Side-chain replacements in a minibinder for limonene-1,2-epoxide hydrolase

This site on limonene-1,2-epoxide hydrolase asks a binder to cover an oily patch of methionines and aromatic rings while accommodating the glutamates, arginine and hydroxyl groups that come with it. Burying nonpolar surface generally helps association, but polar groups stripped of water need new partners. All structures and binding effects described here are calculated, with none measured in an experiment.

Target sequence: MRPDEIVTDFCRRWADPDPAELAAFFTDDAVFHNIPMEPIRGRAAIEEYIAGFVTSFGAIDYRIHHQAVSGTVVLNERTDVFTMNGRTIELPVTGVFEIVDGKIAACRDYFDPTSFTGT

Starting binder, 94 residues: GFKIQELIIEKNPENPNLMFVKITFVKDDGSIVKAHLFVDKEDDLAMGFFQGEKENIKEVLKAAGLENLPVVFAEKANFGPAKLTVSEVEKLMQ

The predicted pose of the binder on its target:
């Protein structure tokens, strides 16, 4: 599967998330990093982080606006949309994904931490 | 107990109801808890991402009078998300 197809599939699965299936996209030593916060290192830790996120905040509709690939690096510009307390929250995000052996070795999400609310 | 070592507040320049609060709590033994709080004052809501060992996070919350705050602990990730009110964010900043 091409690197850009892997990233698209990963993003789409957040709409009906299974933490184990999402974590399986990552390499054993992967780093998942929401840039305003501390990184999460290792597939097992990433799985627990995803499970906690989904439990607390629910599913995410990854609305990809643009996606580009350069070798094994995928970049996308997207809006991450989720519902919390009956409110729709839309977060503009730029993601960088490094693909190794058909899996995500690094995921970095860049966003303005002061824009973490809806419309 | 844990004491605030660093408190950073970033306000959205275009919307004063939106802010990001980052708090570093440090204990005498060098243990650290970080709180990353994404705040919407208009909706009285914050998304909290606590980073640290589970028992250290619980200790910080208890000291702030928030021992009953529902946190979903991801122990391998040293991570605990929670929903907070603005009042609860203010308790953490004190």
């Amino acid at each position: 599967m091409r690197p850009d197809e892997i990233v698209t599939d990963f993003c789409r699965r957040w709409a009906d998330p299974d933490p184990a299936e999402l974590a399986a996209f990552f390499t054993d030593d992967a780093v998942f990093h929401n840039i305003p916060m501390e990184p999460i290192r290792g597939r097992a830790a990433i799985e627990e982080y995803i499970a906690g996120f989904v439990t607390s905040f629910g599913a995410i509709d990854y609305r990809i606006h643009h996606q580009a690939v350069s070798g094994t690096v995928v970049l996308n510009e997207r809006t991450d949309v989720f519902t919390m307390n009956g409110r729709t929250i839309e977060l503009p995000v730029t993601g960088v994904f490094e693909i190794v052996d058909g899996k995500i070795a690094a995921c970095r999400d860049y966003f303005d931490p002061t824009s973490f609310t809806g419309t | 107990g844990f004491k605030i070592q660093e408190l950073i507040i970033e306000k959205n320049p275009e919307n004063p109801n939106l802010m990001f609060v980052k708090i570093t709590f440090v204990k005498d033994d060098g243990s650290i808890v970080k709180a990353h709080l994404f705040v919407d004052k208009e909706d009285d809501l914050a998304m909290g991402f606590f980073q640290g060992e589970k028992e250290n996070i619980k200790e910080v919350l208890k000291a702030a009078g928030l021992e009953n705050l529902p946190v979903v602990f991801a122990e391998k990730a040293n991570f605990g998300p929670a929903k907070l009110t603005v009042s609860e964010v203010e308790k953490l900043m004190q």

The binder meets the target mainly through its strands. Its F38, M47 and F49 together cover target M37, F53, F57, F82, M84, F111, P113 and F116, while its K34 and D43 form salt bridges with target E38 and R87, respectively. Each round makes one replacement in the current lead, the best design so far.

Round 1 changes H to Y at position 36, in strand 3, and predicted binding is stronger. Both rings rest against target M37, so the larger tyrosine may simply cover the methionine better. Elsewhere, binder K83 gains a hydrogen bond to target N85, and binder K34 stops packing against target E38. Y36 is carried forward.

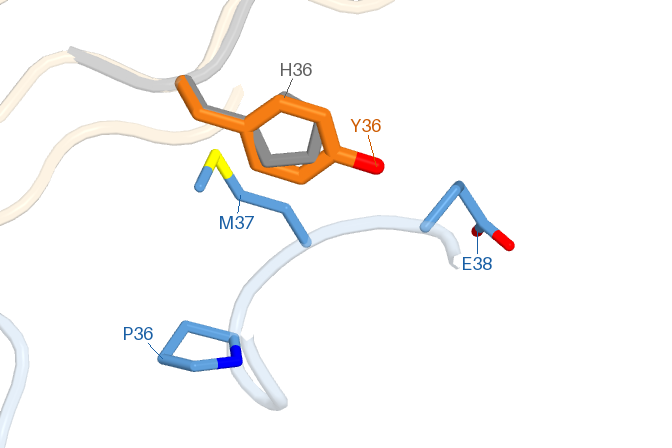
H to Y at position 36, with the old side chain gray, the new one orange, and target P36, M37 and E38 blue. The close-ups each come from a single predicted structure, whose polar contacts are dashed; only those that persist from model to model count as bonds in the text.

In round 2, N to Y at loop position 12 is predicted to impair binding. Asparagine hydrogen-bonds to both the backbone and side chain of target T114, whereas tyrosine only leans against that residue. Bulk appears to be a poor substitute for those bonds, and N12 stays.

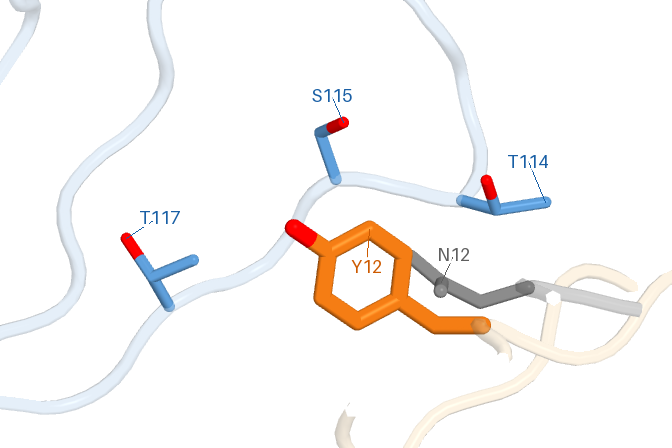
N to Y at position 12, with target T114, S115 and T117.

With F to R at position 20, in strand 2, predicted affinity falls in round 3. Phenylalanine lies against target P113, and arginine keeps that contact while also reaching target T114. Proline rings pair well with aromatic faces, which may be why a flexible, charged chain does worse. F20 is retained.

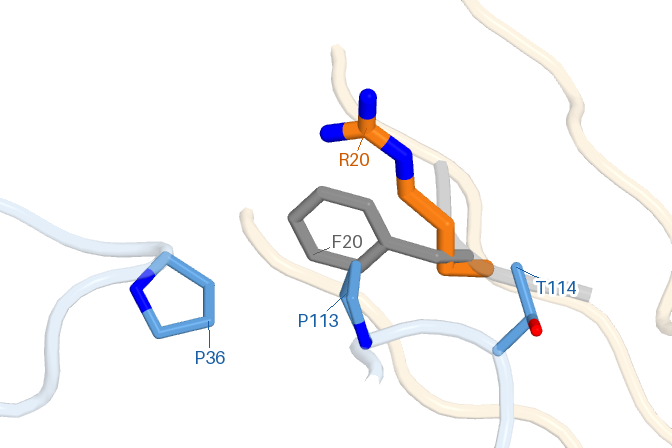
F to R at position 20, with target P36, P113 and T114.

Round 4 tries Q to N at position 51, in strand 4, and predicted binding is much weaker. Glutamine sits against target E38. Asparagine is one carbon shorter, but the variant cannot be placed reliably on the target, so contacts offer no explanation. The current lead keeps Q51.

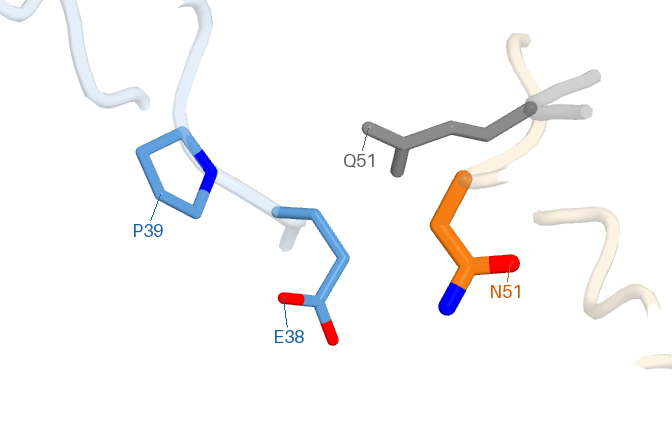
Q to N at position 51, overlaid on the earlier design's pose, with target E38 and P39.

Round 5, F to V at position 79 in strand 6, is computed to be favorable. Phenylalanine touches target M37, I40 and Y49, and valine only Y49, so extra coverage cannot be the reason. Valine's preference for strands may help, as may a new hydrogen bond from binder Y36 to target E38. V79 joins the current lead.

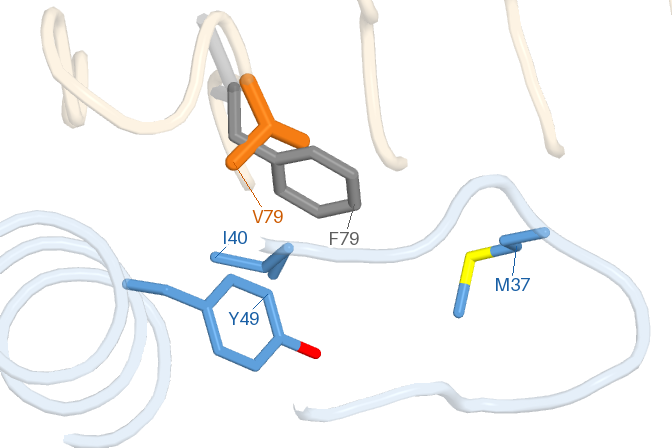
F to V at position 79, with target M37, I40 and Y49.

In round 6, K to D at loop position 76 is predicted to diminish binding greatly. Lysine lies along the target helix at A44, A45 and E48 and forms a salt bridge with E48. Aspartate keeps the backbone hydrogen bond to E48, but leaves the alanines and brings negative charge beside the glutamate. Repulsion and lost packing probably both contribute, and K76 stays.

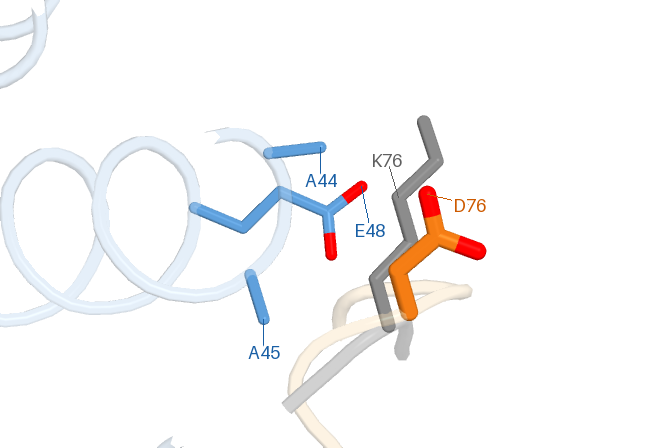
K to D at position 76, with target A44, A45 and E48.

Y to F at position 36 leaves predicted binding about the same in round 7. Phenylalanine gives up the hydrogen bond to target E38 but nestles against target P36, M37 and E38. Together with round 1, this suggests that the six-membered ring matters more than the hydroxyl. The current lead retains Y36.

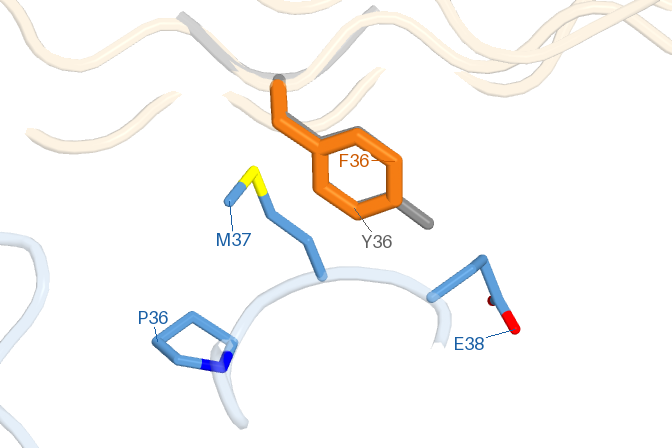
Y to F at position 36, with target P36, M37 and E38.

Round 8 changes D to A at position 40, in strand 3, and predicted affinity falls sharply. The aspartate only grazes target T117, yet the alanine variant yields no trustworthy model of the complex. So faint a contact does not explain the loss. D40 is kept.

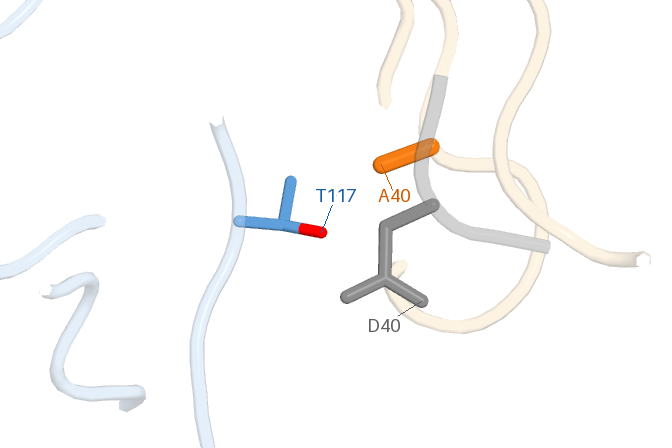
D to A at position 40, overlaid on the earlier design's pose, with target T117.

For Q to L at position 51, in round 9, predicted binding is weaker. Both side chains contact target E38, though binder M47 loses touch with target F116 in the variant. A purely nonpolar group may be a poorer neighbor for glutamate than an amide is. The replacement is dropped.

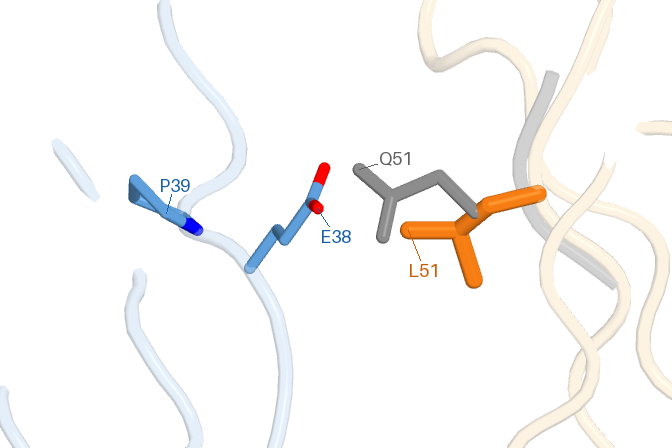
Q to L at position 51, with target E38 and P39.

Round 10, D to L at position 40, is computed to be strongly unfavorable. As with alanine, the binder's placement becomes uncertain. The poor showing of both nonpolar residues hints that aspartate does more than brush target T117, perhaps supporting the binder's local structure or charge balance. D40 again stays.

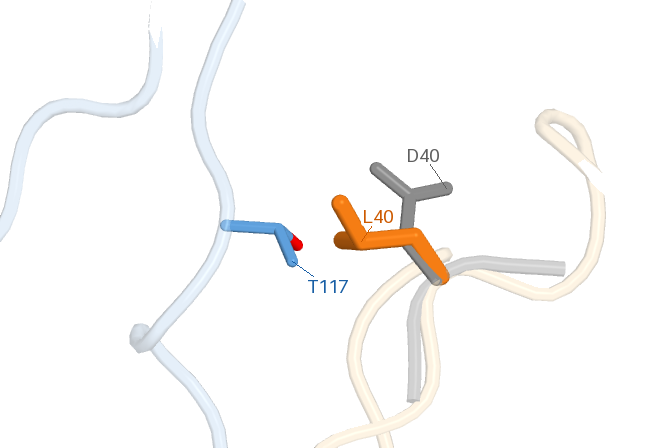
D to L at position 40, overlaid on the earlier design's pose, with target T117.

In round 11, F to Y at position 49, in strand 4, makes predicted binding far weaker. The binder's phenylalanine sits among target M37, Y49, F53 and F57, and tyrosine loses the F53 contact. The hydrogen bond from binder Y36 to target E38 and the salt bridge from binder K76 to target E48 also disappear. This oily cluster probably accommodates a hydroxyl badly, and new contacts elsewhere with target S56 do not compensate. The binder keeps F49.

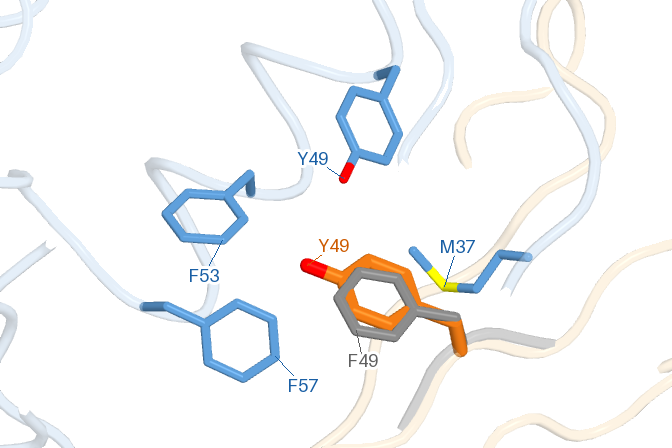
F to Y at binder position 49, with target M37, Y49, F53 and F57.

Predicted affinity holds steady with round 12, I to T at position 32 in strand 3. Neither residue makes a lasting contact with the target, which fits the indifference to size and polarity. I32 remains.

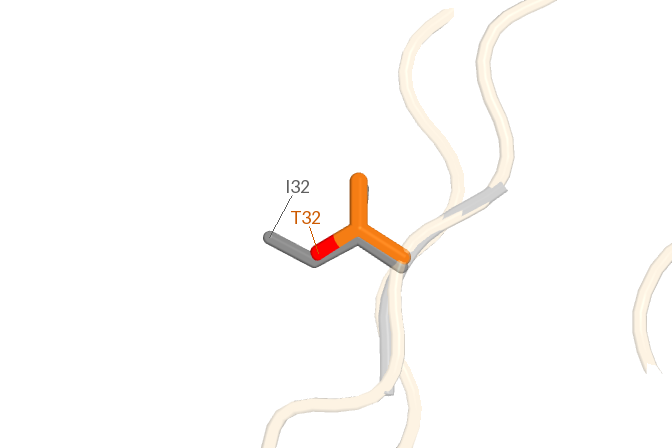
I to T at position 32, with no target residue close enough to draw.

Round 13, P to F at position 81 in strand 6, is predicted to boost binding. Proline touches target G52 and F57, while phenylalanine also reaches target Y49, F53 and S56. Glycine has no side chain, so G52 plausibly leaves room on the helix for a broad ring. The gain comes despite losses elsewhere, including binder K76's salt bridge with target E48. F81 enters the current lead.

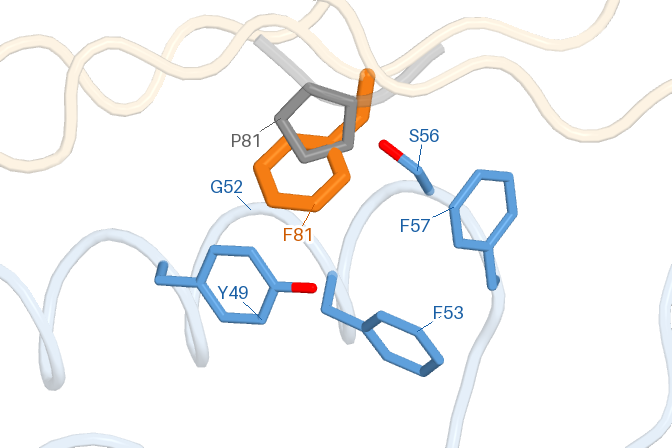
P to F at position 81, with target Y49, G52, F53, S56 and F57.

In round 14, K to N at position 83, also in strand 6, is computed to be roughly neutral. Lysine rests on target F57 and M84. Asparagine keeps F57 and trades M84 for a hydrogen bond to the backbone of target S56, apparently an even exchange. K83 stays.

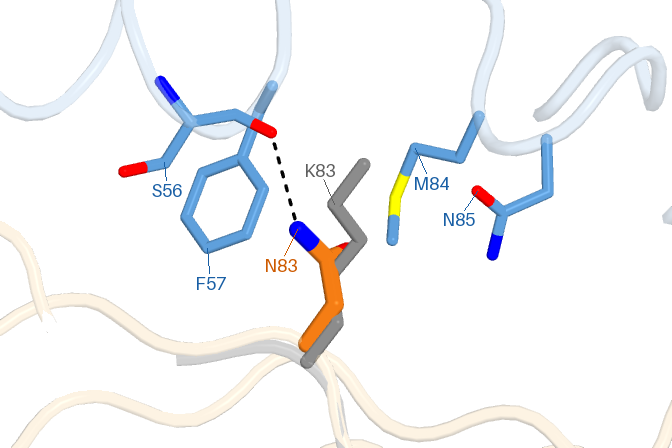
K to N at position 83, with target S56, F57, M84 and N85.

Round 15 repeats Q to N at position 51, and predicted binding is essentially unchanged. Asparagine still touches target E38 but lacks the hydrogen bond that glutamine now makes to its backbone. Unlike in round 4, the current lead carries V79 and F81, which together may anchor it well enough to tolerate the shorter amide. A replacement's effect can thus depend on the rest of the design. Q51 is retained.

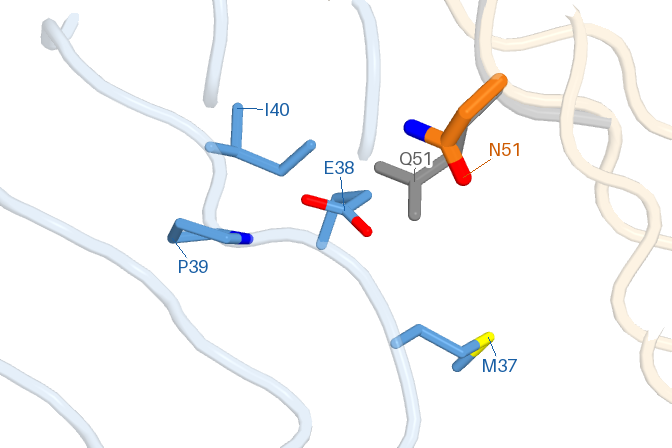
Q to N at position 51, with target M37, E38, P39 and I40.

K to R at position 11, in strand 1, has little effect on predicted affinity in round 16. Both residues are positively charged and only skim target T114, so the interface presumably sees little difference. K11 remains.

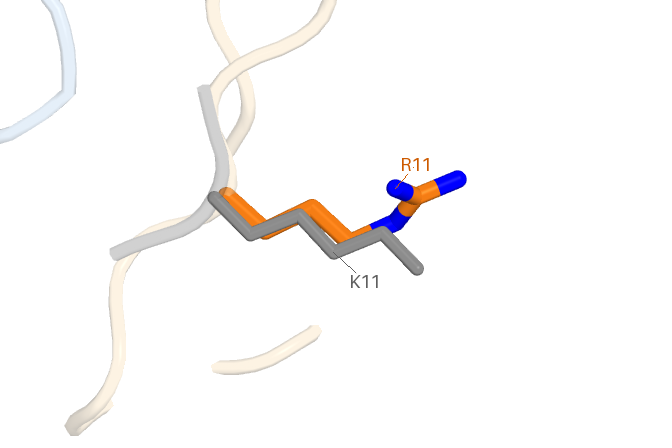
K to R at position 11, with no target residue close enough to draw.

Round 17 changes L to Q at position 18, in strand 2, and predicted binding stays level. Leucine lies against target F116 and T117, whereas glutamine hydrogen-bonds to the T117 side chain and the backbones of target T117 and G118. Those bonds may just offset the lost packing and a lost hydrogen bond from binder N12 to the backbone of target T114. L18 is kept.

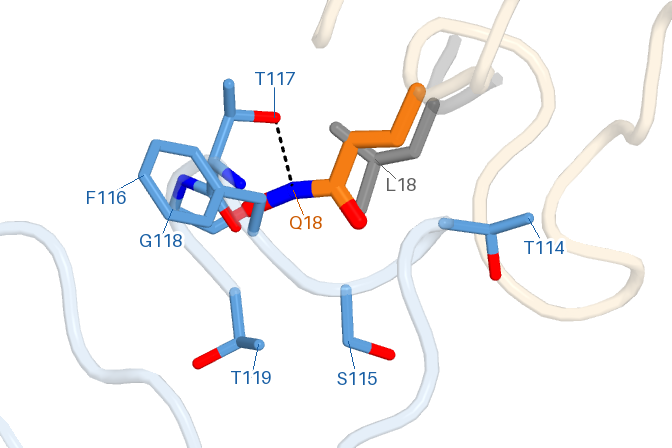
L to Q at position 18, with target residues T114 through T119.

The best design overall comes from round 13 and combines H to Y at position 36, F to V at position 79 and P to F at position 81. Its predicted binding is far stronger than the starting binder's, and its interface is modelled with confidence.

Final binder: GFKIQELIIEKNPENPNLMFVKITFVKDDGSIVKAYLFVDKEDDLAMGFFQGEKENIKEVLKAAGLENLPVVFAEKANVGFAKLTVSEVEKLMQ

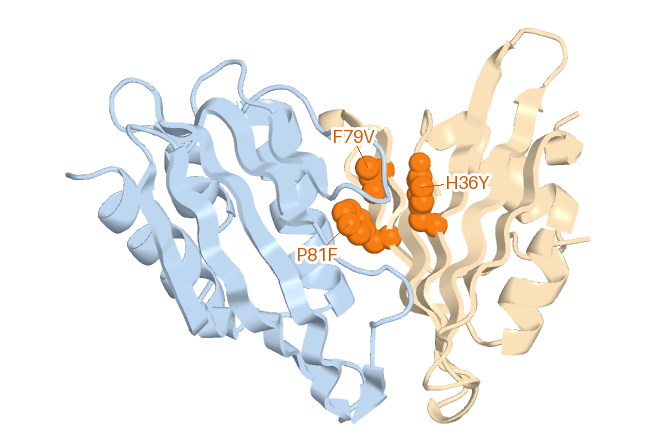
The whole final complex, with the target pale blue, the binder pale orange, and side chains that differ from the start as orange spheres.

For this target, the predictions favor a nonpolar center with side chains sized to each spot. Binder F38, M47 and F49 cover the target's methionines and aromatic rings, although the first two are never varied here. Phenylalanine is preferred at binder positions 20, 49 and 81, tyrosine or phenylalanine at 36, and the smaller valine at 79. Around that center, the predictions favor binder N12 for hydrogen bonding to target T114, K76 beside target E48, and an amide at 51 beside target E38, with glutamine the safer choice. They also favor keeping binder D40, for reasons the contacts leave open.

Binder positions 11, 18, 32 and 83 tolerate the replacements tried. The changes predicted to impair binding, and so best avoided, include a hydroxyl on the ring at 49, negative charge at 76, arginine at 20, tyrosine at 12, and nonpolar side chains at 40 or 51.